Nanobody substitutions against an Anaerolineae carrier domain

The binder, a nanobody, covered a largely hydrophobic helical surface with charged edges, plus the adjoining loop and tail, on a carrier domain-containing protein from an Anaerolineae bacterium.

Target: MPASPLLSLDDFCRLIANELQLDLGAVRPEARFVEDLLVDSIRMVDLLLRLEEMQITFPIEAMWDVKTVEDAYRAYMQGASAGGQAPAEARAG

Starting nanobody: QVQLVESGGGSVQAGGSLRLSCAASGRTSDIALVAWFRQAPGKERENVAVINIGNGNAYYAESVKGRFTISRDNAKNTVYLQMNSLKPEDTAVYYCAAIVRYPTGSGVPLFTTYWGQGTQVTVSS

Predicted starting complex, target first:
């Protein structure tokens, strides 16, 4: 049973495109962040933190293994099903 | 939980150097990586450097490559940002952020982020 509300893959791609300021047509599920979208490690970490501000968090191990947008979506789904509680004061200062 | 305190900010002339420190306390063994961000008035915050605490690998924004160096001292639970060849465009409040593992009911650790309160860096022409 999914935690509410779950993003569809299409909505996730839209979110990624918006947060990375990329053309929506380029952000396909099979697109690779480095090779296709030219997103380096700094921008990936920045994306991670921007998503966390939206209450979207990921398994820490998946952070290093994500290659495509679909990989990121699977990590998102895994995080959403984990049901963890963020510690208090986990916010931008 | 983790507390972060930045220090080392100040005013310098263009071409100068500063070293920022980010001292961590609390549950520091769960910190996976530390990032430095900066935010100038009226601009979005910008990630400038990241270090993986476990292996020491460091990554930099293009705007600071070759000028800034991030490093760690695990014995002191402190991360540094050495800023050389400073430009007026580097003027901002600099924040450190720690990305920290936390456990879940499923056993899959997720992450959350703690932020310091920032330190001002001003570079005059």

Numbering is sequential along each chain, not by an antibody scheme. The structures were modeled, so every binding effect here is a prediction, not a measurement. All substitutions were in the binder, each mutant building on the best design so far.

1. Consider T113S with Y114G. Relative to the starting design, predicted affinity fell sharply. In CDR3, T113 had touched target L49 and hydrogen-bonded to target E52, while Y114 lay against target E89. The mutant could not be placed reliably. Losing a methyl and a ring may have loosened the loop.

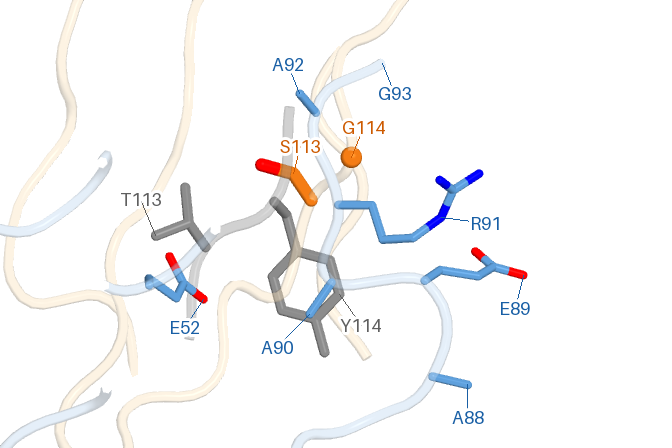
T113S and Y114G overlaid on the earlier pose near target E52 and E89, with old side chains gray, new ones orange and target residues blue. The close-ups each come from a single predicted structure, whose polar contacts are dashed; a bond that most other predictions lack is treated as absent in the text.

2. The P109S/L110Q mutant's predicted engagement with the target faded badly. P109 had made a backbone hydrogen bond with target I60, and L110 had rested on target T57, F58, P59 and A82. No dependable pose emerged. Two polar side chains plausibly suited this greasy patch poorly.

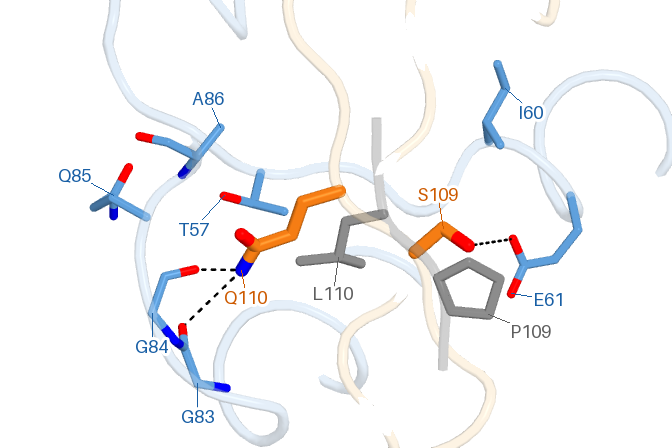
P109S and L110Q near target T57, I60 and E61.

3. Predicted binding after L110T and T113W deteriorated greatly, again without a trustworthy pose. Threonine offered less hydrophobic surface for target F58 and P59, and tryptophan lacked the hydroxyl that could bond to target E52. Either could have been responsible.

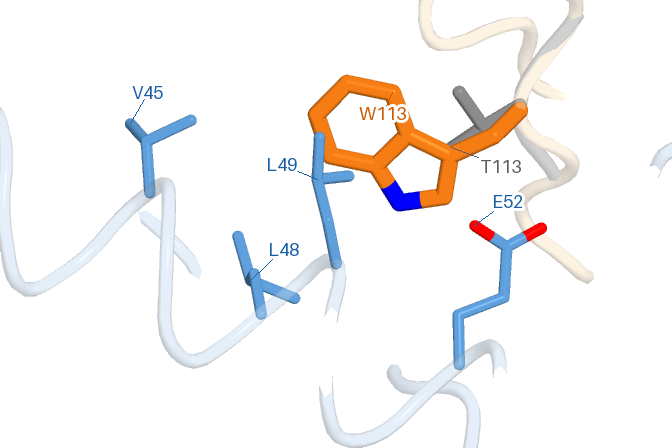
T113W overlaid on the earlier pose near target L49 and E52.

4. Benchmarked against the starting design, L33I/N55D ranked higher for predicted binding. In CDR1, isoleucine touched target M63 and W64 as leucine had, while CDR2 position 55 made no lasting contact either way. Binder N47 gained a hydrogen bond to target D46 and binder N52 met target W64, but binder E44 lost its salt bridge to target R50. Any benefit seemed indirect. Both substitutions were kept.

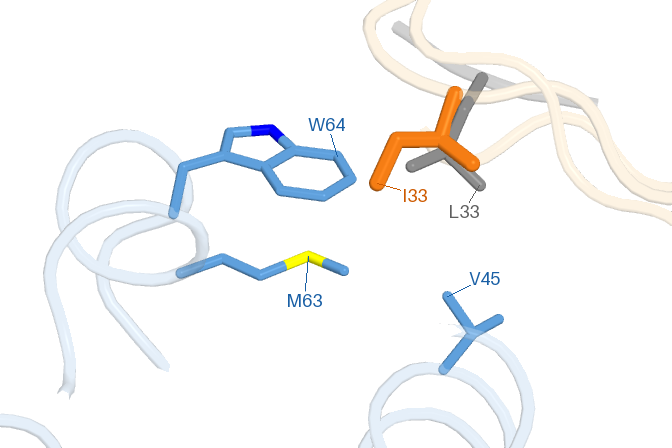
L33I beside target V45, M63 and W64.

5. Take I33L with R101A. Predicted affinity rose over the best design so far. The restored leucine still touched target M63 and W64, and in CDR3 alanine retained arginine's contact with target I60. The salt bridge to target R50 returned and binder I99 reached target M63, while the previous mutant's new contacts lapsed. Removing a long, charged side chain beside hydrophobic I60 may have helped, though this was not isolated. Both were carried forward.

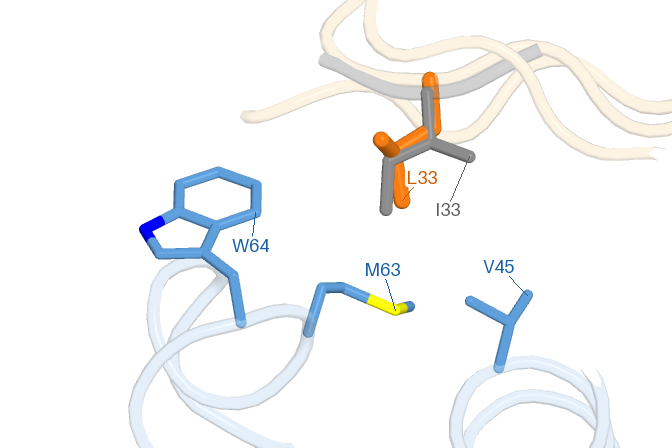
I33L beside target V45, M63 and W64.

6. With N52L and F111V, modeled engagement weakened drastically, and no reliable pose was found. Binder N52, in CDR2, had only grazed target W64, but F111 had nestled among target L48, L49, E52, F58, I60 and M63. Valine probably underfilled that pocket, although N52L may also have hurt.

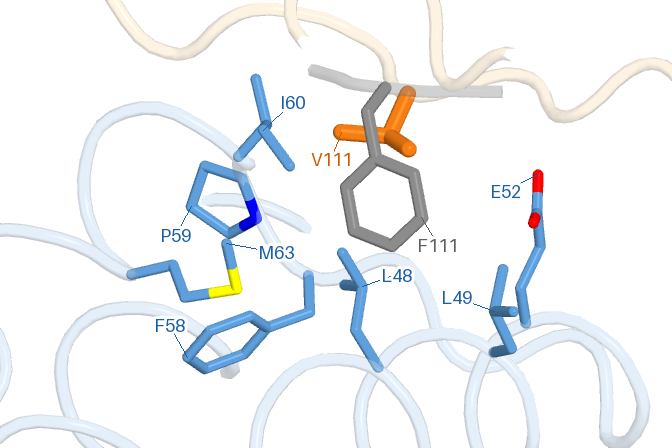
F111V among target L48, L49, F58, I60 and M63.

7. Predicted binding after D30N and P109Y improved. Position 30, in CDR1, had no stable target contact before or after. Tyrosine kept proline's backbone hydrogen bond to target I60 but lost the packing there, and binder Y114 settled against target E89. These contacts did not clearly explain the gain. Both substitutions stayed.

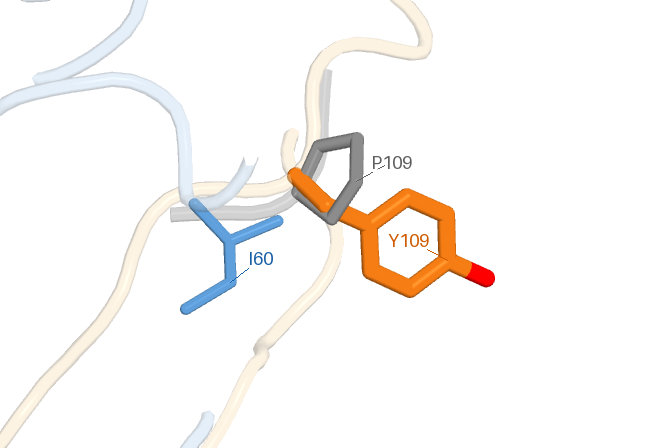
P109Y beside target I60.

8. Against the best design so far, Y59T/L110I ranked far lower for predicted binding. In CDR2, the smaller threonine kept target I42 but lost S41. Isoleucine at 110 touched target T57 instead of F58 and P59, and binder A32 lost target I60. Branching close to the backbone may have spoiled the fit at 110.

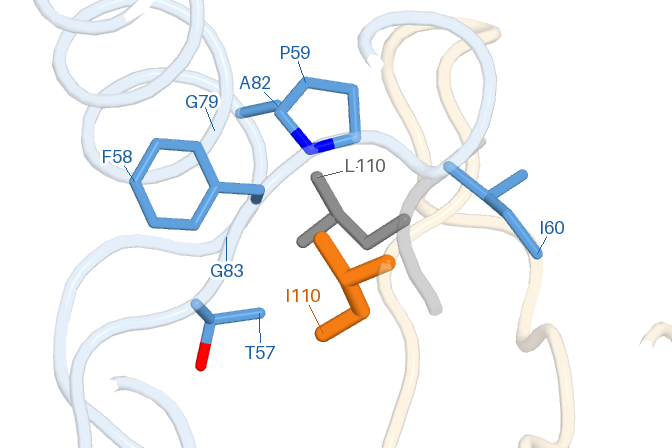
L110I near target T57, F58 and P59.

9. Consider L110W with F111W. Expected affinity dropped steeply. W110 left target F58 and P59 for T57 and the stretch from G79 to A86. W111 kept target L48, F58 and I60 and added T57 and P59, but lost L49, E52 and M63. The larger rings apparently found new surface at the expense of the original fit.

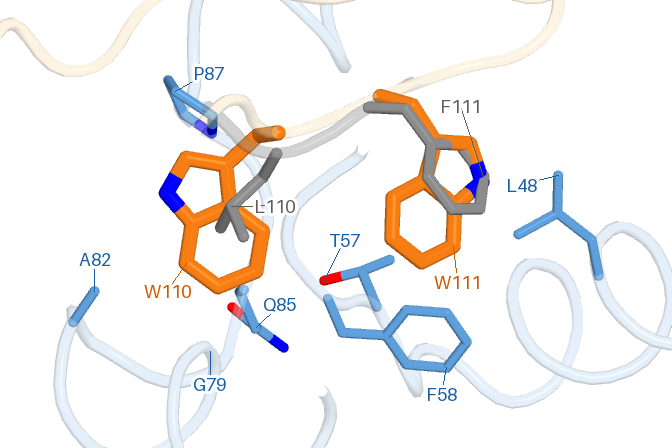
L110W and F111W near target L48, T57, F58 and A82.

10. The Y102D/T112D mutant's computed engagement fell away severely, leaving no credible pose. In CDR3, Y102 had lain on target P87 and T112 had hydrogen-bonded to target E52. Aspartate at 112 would replace a hydrogen-bond donor with a negative charge facing another, a likely repulsion.

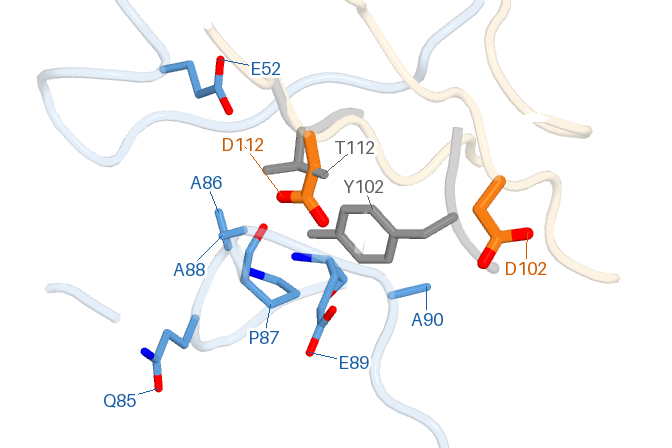
Y102D and T112D overlaid on the earlier pose near target E52 and P87.

11. Modeled binding after Y102S and L110E worsened greatly, and the pose was uncertain. Serine removed the ring that had met target P87. Glutamate put a charge where leucine had covered target F58 and P59, probably the costlier change, since burying an unpaired charge is unfavorable.

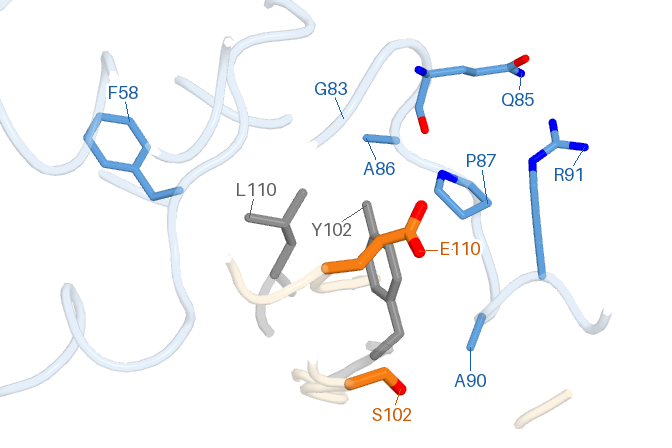
Y102S and L110E overlaid on the earlier pose near target F58 and P87.

12. Compared with the best design so far, N52E/Y109W ranked about equally for predicted binding. Binder position 52 lost its faint touch on target W64, while tryptophan preserved the backbone bond to target I60. That bond needs no particular side chain, which may explain the tolerance. Neither substitution was kept.

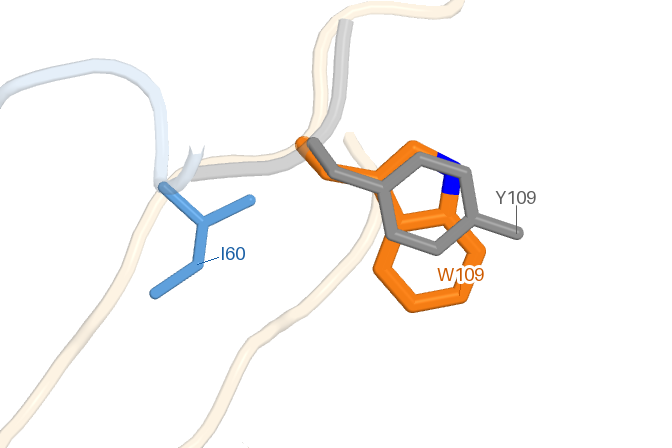
Y109W beside target I60.

13. Take Y102R with L110I. Predicted affinity was much lower. Arginine lost target P87, isoleucine traded target P59 for T57 while keeping F58, and binder T112 lost its bond to target E52. Both L110I mutants had now given up target P59, suggesting that leucine's shape mattered as well as its hydrophobicity.

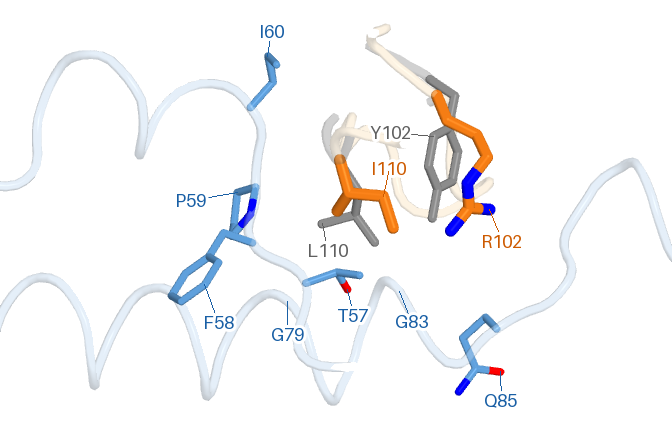
Y102R and L110I near target T57, F58, P59 and Q85.

14. The Y102K/Y114F mutant's predicted engagement remained roughly steady. Lysine lost target P87, and phenylalanine lost tyrosine's packing and hydrogen bond with target E89. Binder F111 gained a backbone bond with target F58. The target's tail therefore looked dispensable, unless that bond compensated. The mutant was not adopted.

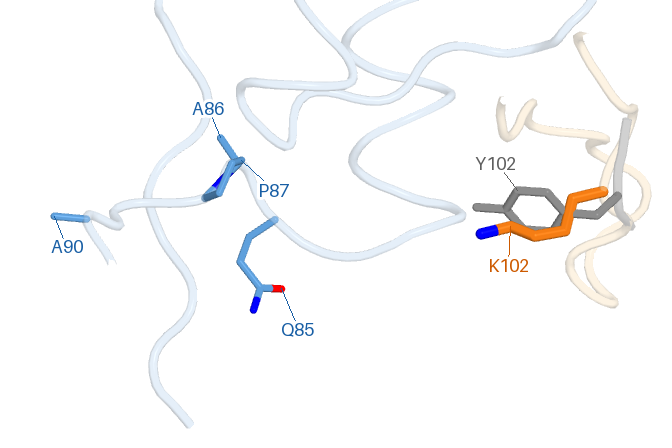
Y102K near target Q85, A86 and P87.

15. Predicted binding after Y102R and F111I declined. This time arginine still touched target P87. Isoleucine kept much of the pocket and added target P59 and a backbone bond with F58, but lost target L49 and E52. Binder T112's bond to target E52 also went. Isoleucine seemed only a partial stand-in for the ring.

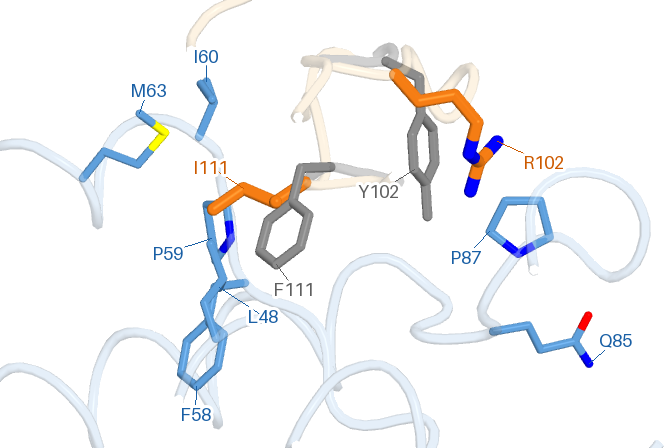
Y102R and F111I near target L48, F58, I60 and P87.

16. Set against the best design so far, N52L/T112S ranked much lower for predicted binding. Leucine lost the marginal contact with target W64, yet serine kept threonine's hydrogen bond to target E52. Elsewhere, binder I99 lost target M63 and binder V108 lost target Q78, while binder L33 gained target V45. The contacts did not account for so large a drop.

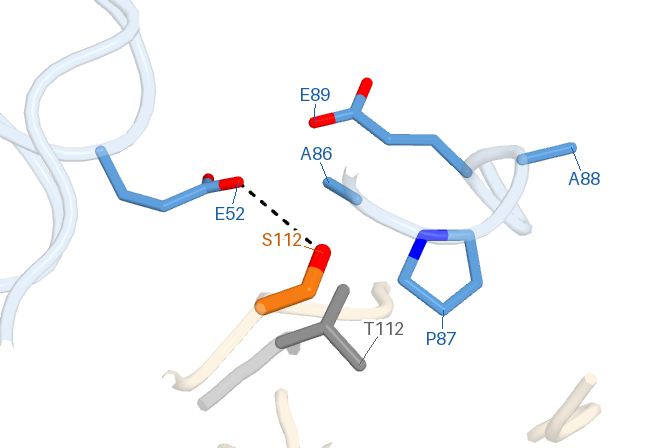
T112S near target E52 and E89.

17. Consider I99M with Y109W. Predicted affinity was lowered. In CDR3, methionine touched target L49 and M63 as isoleucine had, and W109 kept the backbone bond to target I60, but binder F111 lost target M63. Since Y109W had been tolerated alongside N52E, flexible methionine disturbing the pocket was the likelier, though unproven, cause.

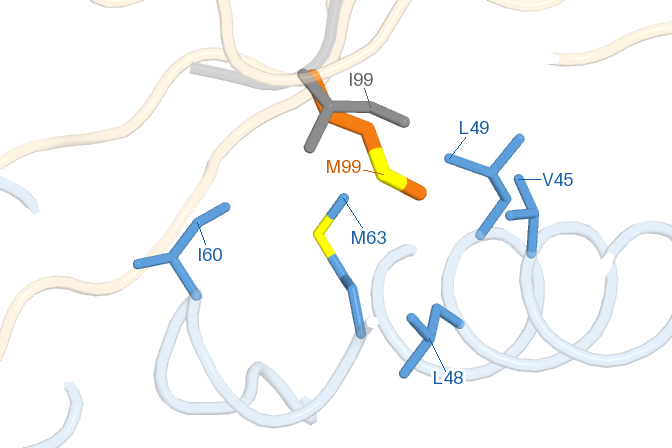
I99M among target V45, L49, I60 and M63.

The best design overall was mutant 7, carrying D30N, N55D, R101A and P109Y. Its modeled interface was confident, and its predicted binding far exceeded that of the start.

Final nanobody: QVQLVESGGGSVQAGGSLRLSCAASGRTSNIALVAWFRQAPGKERENVAVINIGDGNAYYAESVKGRFTISRDNAKNTVYLQMNSLKPEDTAVYYCAAIVAYPTGSGVYLFTTYWGQGTQVTVSS

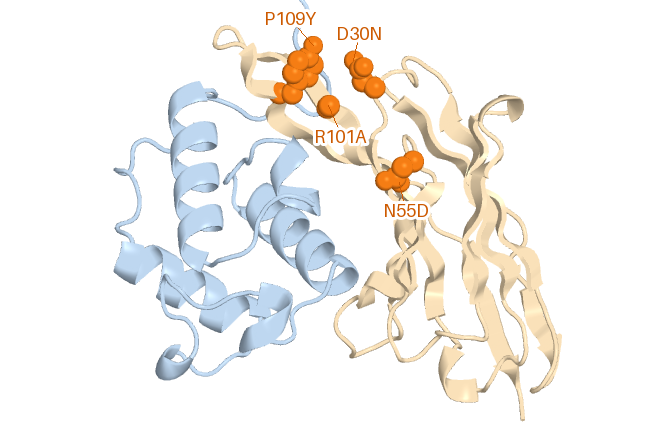
The final complex, with the target pale blue, the binder pale orange and side chains differing from the start as orange spheres.

Because substitutions came in pairs, what this target wants remains an inference. The predictions favored phenylalanine at binder 111, in the pocket around target L48, L49, F58, I60 and M63, and leucine at 110 over target F58 and P59. Every mutant altering either fared worse. They also favored threonines at 112 and 113 bonding to target E52, isoleucine at 99, alanine at 101, and an aromatic at 109 with its backbone paired to target I60.

Around that core, the best model retained binder L33 on target M63 and W64, binder Y59 on target I42, and framework salt bridges from binder E44 and R45 to target R50 and E53. Binder 102 and 114, facing the tail, tolerated lysine and phenylalanine together. The predictions argued against polar, beta-branched or oversized residues at binder 110, resizing 111, leucine at 52, and an acid facing target E52.